# Recognizing a Phenylalanine-Asparagine Loop: A Nanobody on an MGMT Family Protein

## The starting design and how it sits

The target is an MGMT family protein from Bacillota; the family takes its name from a DNA repair enzyme that removes alkyl groups from guanine. The binder is a nanobody, a single antibody domain that reads its target mainly through three loops, CDR1, CDR2 and CDR3. Nobody has made or tested any binder described here: the structures and the effects on binding are all computed.

Target sequence: MTSFQKIVYEATKRIPFGKVATYQDIATMIGMPKAVRAVGNALHNNPEMITIPCHRIVNSRGGLARNFGFNGLNGQKALLENEGIVVKDYRVNLSVYRALTL

Starting nanobody sequence: EVQLVESGGGLVQPGGSLRLSCAASGRTSNALFMGWFRQAPGKGRELVASIGRSGTDTYYPDSVEGRFTISRDNAKRMVYLQMNSLRAEDTAVYYCAALVIRTSGPAELYWGQGTQVTVSS

Computed backbone of the complex, before any changes:
Amino acid sequence: MTSFQKIVYEATKRIPFGKVATYQDIATMIGMPKAVRAVGNALHNNPEMITIPCHRIVNSRGGLARNFGFNGLNGQKALLENEGIVVKDYRVNLSVYRALTL
Amino acid sequence: EVQLVESGGGLVQPGGSLRLSCAASGRTSNALFMGWFRQAPGKGRELVASIGRSGTDTYYPDSVEGRFTISRDNAKRMVYLQMNSLRAEDTAVYYCAALVIRTSGPAELYWGQGTQVTVSS
């Protein structure tokens, strides 16, 4: 596990249950606002799904990940719905669910 | 509280077939998804197939699509992975996994001990 991955995973753990963040939110939070693609790559390699809640990270339009690491879009949808988050057409309403402070 | 035991791994020639089995025990009624992951030496763990509770919601990455088939027998608490047209790059330890949803609180992810699959001439 690289130092960059550790920083991303620690930031991801700060997203509250029932809330989401964007990949950009994580990149900004770790002090590397231009590293959005690298954040996505780190989350795809998440070694501890659930403990590191990568399912709470969505794209800038609230969209879920097609290649989410357990059952793709439906896996991420199920995990978000388990937390009381409404998912419609594989998208989350960021105005309702986006974490405001991390 | 959920235990998963894999079986059926072994040595097989390229182009061959192998069927993996996963026996689940414990409080399995809340297992929303079951899946197979694999890990080759020096690589990360990757999903190769998953299936929802109904047995019809399946997912495969492109690397195994059309070659692997996951199935589920809820009455027997079994999950199967049929692997056809095996290739050297399919060599890995294969793990059964269960994603368990709770009425309240976070989901839980359970893993089996793994079974070795080796594809070699």

Residues are numbered sequentially along each chain, so nanobody numbers may differ from standard antibody schemes.

The nanobody sits over a target loop that presents Phe70 and Asn71, and over the helix that follows, with Asn74, Gly75, Ala78, Leu79 and Asn82. Phe70 is the hydrophobic center. The binder's Phe33, Phe37, Leu47, Ser50, Ala97, Leu99 and Leu109 all lie against it. Around this greasy core runs a polar rim: the binder's Ser50 and Asp57 hydrogen-bond to target Asn71, and Asp57 also reaches Asn74. At the far end of the helix, the binder's Ile101 rests on Asn82.

Each trial below makes one swap in the parent, the best design so far. A swap that improves the prediction is kept and defines the next parent; any other is dropped.

## Trial 1: Leu99 to Phe

Leu99, in CDR3, is buried among the target's Ile50, Phe70 and Leu79, an entirely apolar setting. The swap keeps the side chain hydrophobic but makes it larger and aromatic.

Once Leu99 to Phe is made, the interaction with the target is predicted to be severely undermined, and the parent stays. The model no longer settles on a reliable placement for the complex, so no new contacts can be read. A likely reason is size: phenylalanine may be too bulky for a space that leucine fills.

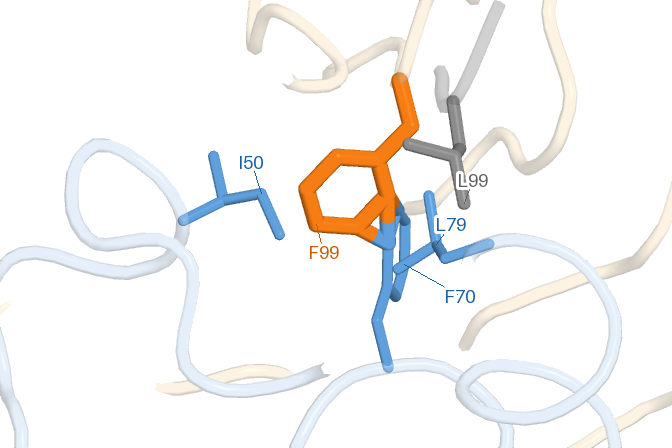
Leu99 to Phe, with target residues Ile50, Phe70 and Leu79; the old side chain is gray, the new one orange and the target blue. Here and below, any dashes link polar atoms that lie close in one sampled model; the text counts only contacts that most of the models share.

## Trial 2: Leu109 to Val

Leu109 lies near the end of CDR3, against the target's Phe70. Valine is also apolar, but smaller.

Per the model, binding after Leu109 to Val moves neither up nor down relative to the parent, which is therefore retained. Val109 makes only slight contact with Ile50 and Phe70. Elsewhere, the backbone of the binder's Arg102 gains a hydrogen bond to target Asn82, while Leu99 loses its contact with Ile50. These changes may offset one another.

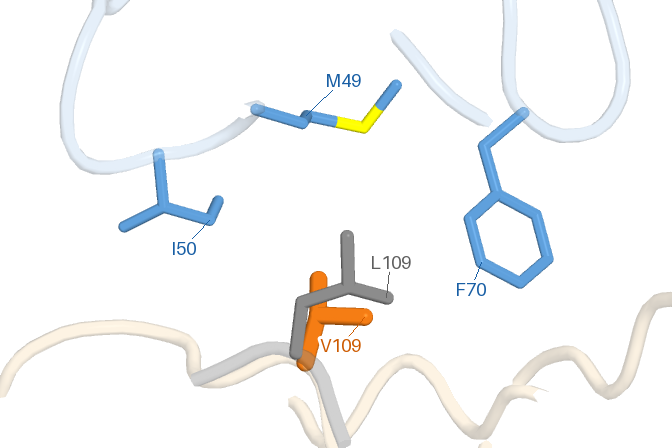
Leu109 to Val, with target residues Met49, Ile50 and Phe70.

## Trial 3: Leu109 to Phe

The same position now goes the other way in size. Leu109, still resting on target Phe70, is replaced by a larger aromatic residue.

With Leu109 to Phe, binding of the nanobody to the target is expected to decrease greatly relative to the parent, so the leucine remains. The complex loses its well-defined predicted arrangement. Phenylalanine is apolar too, so bulk is the likelier problem, consistent with the smaller valine being tolerated.

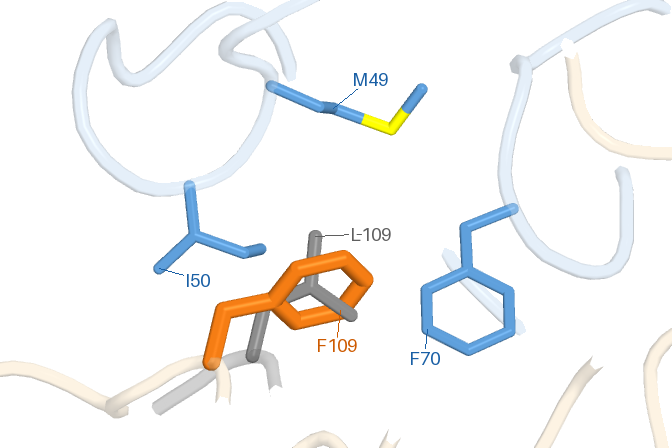
Leu109 to Phe, with target residues Met49, Ile50 and Phe70.

## Trial 4: Ile101 to Ser

Ile101, in CDR3, sits against target Asn82 on the helix. Serine is smaller and polar.

Predicted binding with Ile101 to Ser worsens, and the parent is unchanged. Ser101 makes only marginal contact with Asn82. The Arg102 backbone does gain a hydrogen bond to Asn82, but Ser50 no longer lies against Asn71, nor Ala97 against Phe70. The likely cost is the hydrophobic surface that serine cannot supply.

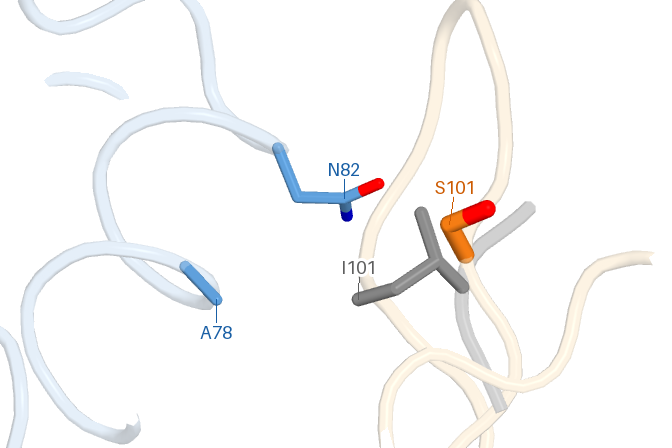
Ile101 to Ser, with target residues Ala78 and Asn82.

## Trial 5: Arg102 to Thr

Next along CDR3 is Arg102, which only grazes target Asn82. The swap replaces a long, positively charged side chain with a short, neutral one.

Once Arg102 to Thr is made, the interaction with the target is predicted to be undermined; the arginine stays. Yet the contacts look richer: the backbone of Thr102 hydrogen-bonds to Asn82, and the backbone of the binder's Ile51 does the same to Asn71. The contacts do not explain the loss, a reminder that counting hydrogen bonds is not enough.

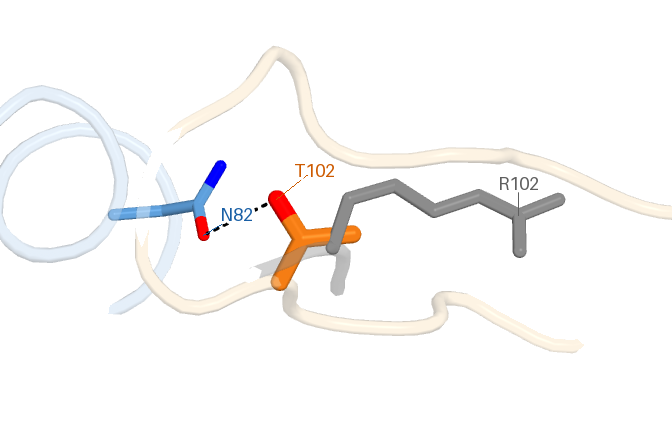
Arg102 to Thr, with target residue Asn82.

## Trial 6: Ile51 to His

Ile51, in CDR2, lies beside the important Ser50 but has only a light touch on target Asn71. Histidine brings a polar ring in place of an aliphatic chain.

Per the model, binding after Ile51 to His moves downward relative to the parent, which is kept. His51 has the same light touch on Asn71, and no other contact changes. Nothing at the interface accounts for the drop; losing a hydrophobic side chain within the nanobody itself might contribute.

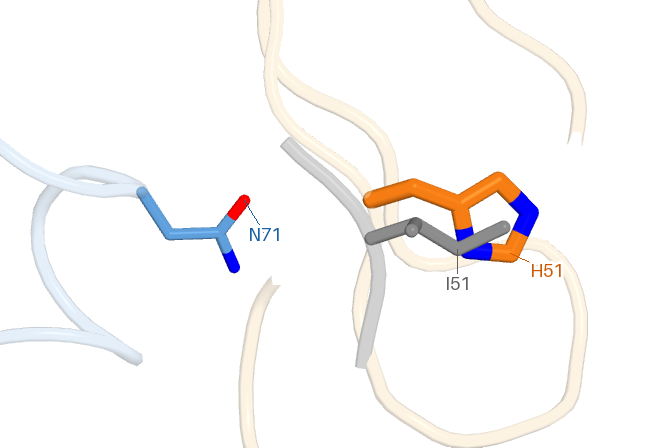
Ile51 to His, with target residue Asn71.

## Trial 7: Asp57 to Glu

Asp57, in CDR2, hydrogen-bonds to both Asn71 and Asn74 of the target. Glutamate keeps the negative charge but is longer.

With Asp57 to Glu, binding of the nanobody to the target is expected to decrease relative to the parent, so the aspartate stays. Glu57 lies against Asn74 and keeps a hydrogen bond to it, but loses the one to Asn71. Nearby, the binder's Phe33 leaves Ala78 and Tyr59 leaves Gly72. Since charge is preserved, the added length is the likely culprit.

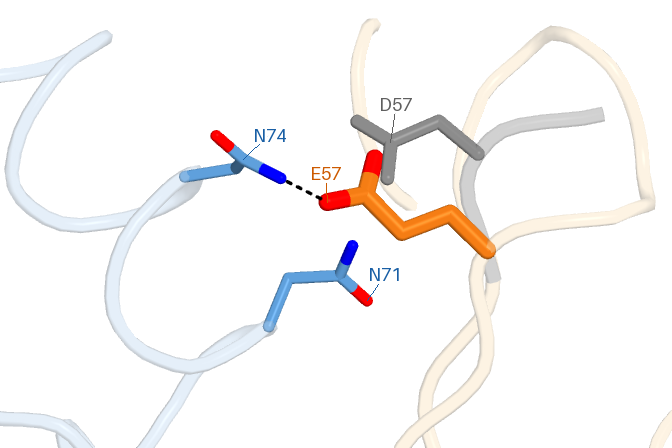
Asp57 to Glu, with target residues Asn71 and Asn74.

## Trial 8: Ser50 to Asp

Ser50, in CDR2, is small and heavily used. It touches target Phe70 and Asn71, and hydrogen-bonds to Asn71, including its backbone. Aspartate is somewhat larger and negatively charged.

Predicted binding with Ser50 to Asp worsens dramatically, and the serine is retained. The model cannot place the complex dependably. A buried charge beside the aromatic Phe70 is probably unwelcome, though the added size may matter as well.

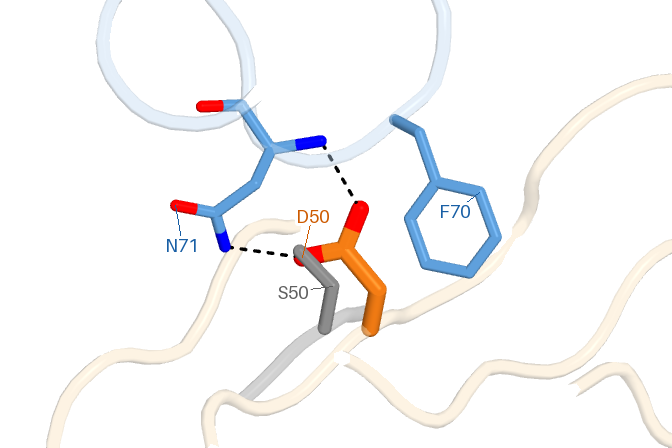
Ser50 to Asp, with target residues Phe70 and Asn71.

## Trial 9: Ser50 to His

The parent's Ser50 is tried again, with the same contacts to Phe70 and Asn71 at stake. Histidine is polar like serine, but much bulkier.

Once Ser50 to His is made, the interaction with the target is predicted to be severely undermined; serine stays in the parent. Again, no trustworthy arrangement emerges. Because aspartate and histidine differ in charge but both exceed serine in size, limited room is the simplest shared explanation.

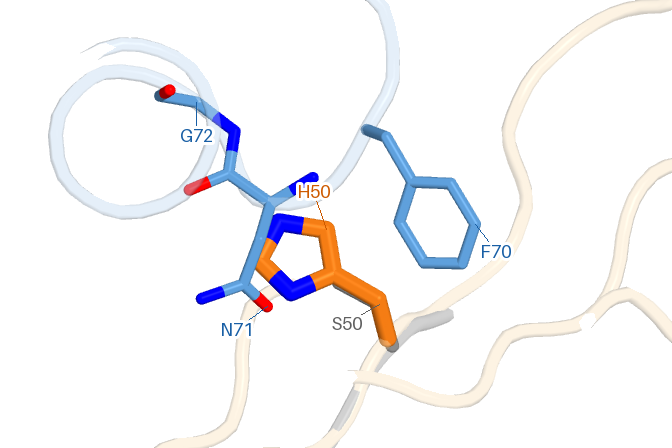
Ser50 to His, the variant laid onto the earlier design's pose, with target residues Phe70, Asn71 and Gly72.

## Trial 10: Phe33 to Leu

Phe33, in CDR1, has the broadest reach of any binder residue, covering the target's Phe70, Asn71, Asn74, Gly75 and Ala78. Leucine is hydrophobic but smaller and not aromatic.

Per the model, binding after Phe33 to Leu moves sharply downward relative to the parent, and Phe33 remains. The predicted complex loses its definition. Leucine probably cannot cover the same area or replace the aromatic ring.

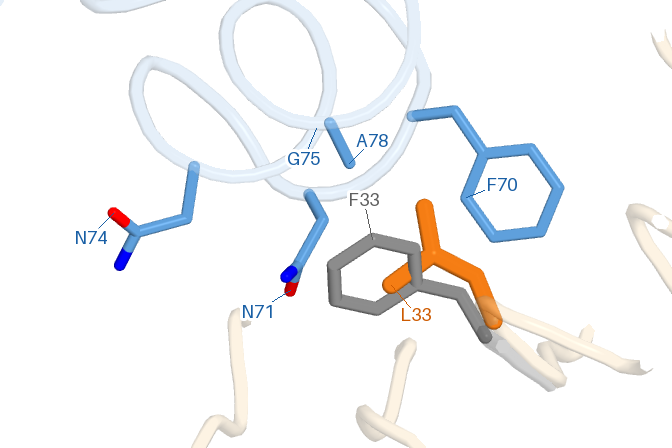
Phe33 to Leu, with target residues Phe70, Asn71, Asn74, Gly75 and Ala78.

## Trial 11: Leu32 to Glu

Leu32 is Phe33's neighbor in CDR1, but its own contact is slight, a brush against target Ala78. Glutamate replaces this hydrophobic side chain with a negatively charged one.

With Leu32 to Glu, binding of the nanobody to the target is expected to increase relative to the parent, and the variant becomes the new parent. Glu32 has no lasting contact with the target, so the contacts do not explain the gain. Perhaps a charged side chain simply suits this lightly engaged position better than a greasy one.

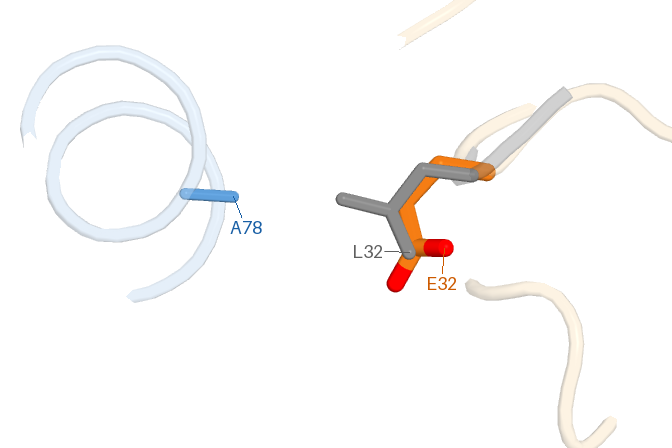
Leu32 to Glu, with target residue Ala78.

## Trial 12: Ile101 to Leu

In the new parent, which carries Glu32, Ile101 lies against both Ala78 and Asn82 of the target. Leucine has the same size and hydrophobic character, but branches differently.

Predicted binding with Ile101 to Leu improves, and this variant becomes the parent. Leu101 keeps both contacts, while the binder's Pro106, also in CDR3, now meets target Phe17. Leucine's different shape may let the loop settle more favorably, although the model does not show how much the proline contact matters.

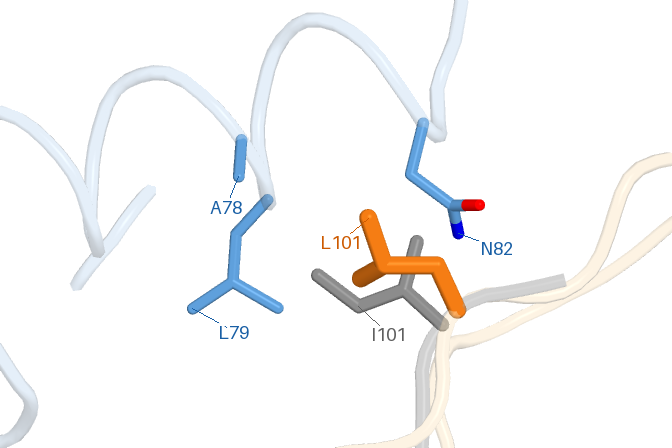
Ile101 to Leu, with target residues Ala78, Leu79 and Asn82.

## Trial 13: Leu99 to Asp

The parent now has Glu32 and Leu101. Leu99 still fills its apolar site between the target's Ile50, Phe70 and Leu79, and aspartate would put a negative charge there.

Once Leu99 to Asp is made, the interaction with the target is predicted to be severely undermined, so the parent holds. No dependable placement survives. Aspartate offers too little hydrophobic surface and probably pays a price for burying its charge.

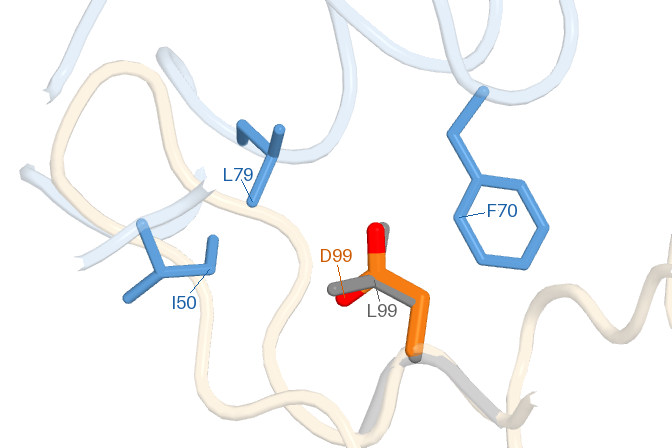
Leu99 to Asp, the variant laid onto the earlier design's pose, with target residues Ile50, Phe70 and Leu79.

## Trial 14: Gly35 to Ile

Gly35, at the end of CDR1, has no side chain and comes only lightly into contact with target Phe70. Isoleucine adds a branched, bulky one.

Per the model, binding after Gly35 to Ile moves sharply downward relative to the parent, which keeps its glycine. The complex no longer has a well-defined prediction. Although isoleucine is hydrophobic, there is probably no space for it so near the core.

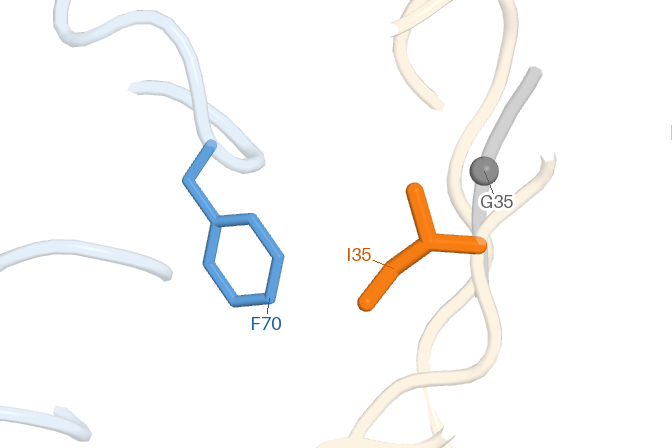
Gly35 to Ile, with target residue Phe70.

## Trial 15: Leu109 to Phe, in the later parent

This swap returns in a changed background, with Glu32 and Leu101 in place. Leu109 again lies against target Phe70.

With Leu109 to Phe, binding of the nanobody to the target is expected to decrease relative to the parent, and leucine stays. This time the complex is placed, and Phe109 touches Met49 as well as Phe70. The extra contact does not bring a gain; the larger ring may still fit poorly.

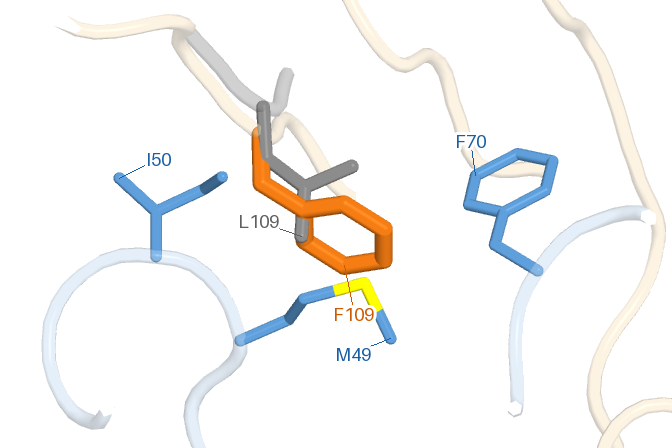
Leu109 to Phe in the later parent, with target residues Met49, Ile50 and Phe70.

## Trial 16: Asp57 to Tyr

In the current parent, Asp57 hydrogen-bonds to target Asn71 and Asn74 and also lies against Asn74. Tyrosine is larger, aromatic and uncharged.

Predicted binding with Asp57 to Tyr worsens, leaving the parent as it was. Tyr57 still rests on Asn74, and its backbone hydrogen-bonds to Asn71, but the aspartate side chain's hydrogen bonds are gone. That loss is the likely reason.

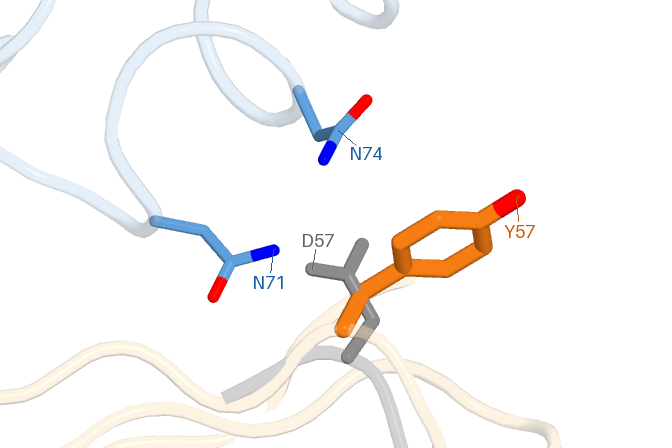
Asp57 to Tyr, with target residues Asn71 and Asn74.

## The final design

The best design carries two swaps, Leu32 to Glu and Ile101 to Leu, and its predicted binding is far better than that of the starting nanobody.

Final nanobody sequence: EVQLVESGGGLVQPGGSLRLSCAASGRTSNAEFMGWFRQAPGKGRELVASIGRSGTDTYYPDSVEGRFTISRDNAKRMVYLQMNSLRAEDTAVYYCAALVLRTSGPAELYWGQGTQVTVSS

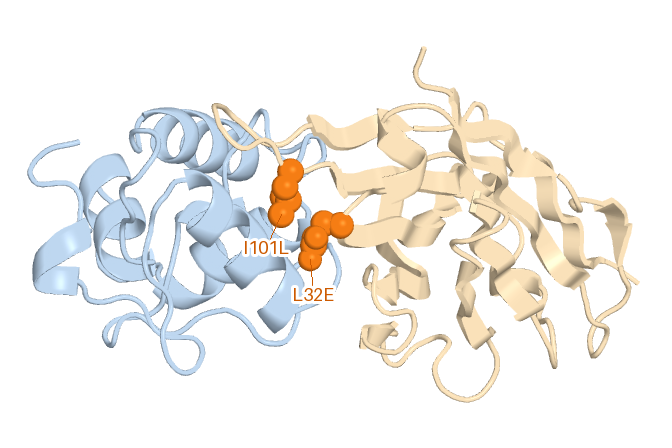
The whole final complex, with the target pale blue, the binder pale orange, and the side chains that differ from the start, Glu32 and Leu101, as orange spheres.

## What this target wants from a binder

The predictions favor a compact hydrophobic center around target Phe70. At binder position 99, they favor leucine over both a larger aromatic and a charged residue. Position 33 calls for phenylalanine, whose broad coverage leucine does not replace. Position 109 accepts leucine or valine about equally, but phenylalanine is disfavored in both backgrounds. Near this center, small residues matter: serine at 50 and glycine at 35 should not be enlarged.

Around the center, the target's Asn71 and Asn74 favor a short, hydrogen-bonding acid. Aspartate at 57 does better than glutamate or tyrosine. Along the helix, position 101 wants a hydrophobic side chain over Ala78 and Asn82, with leucine ahead of isoleucine and serine behind.

Three preferences are less well explained. Glutamate at 32 is favored without steady contact, while arginine at 102 and isoleucine at 51 are each preferred over the single alternative tried, for reasons the contacts do not show. The broader lesson is to protect the tightly filled center, match the asparagines with the right length of polar side chain, and treat an added contact as a clue rather than proof of better binding.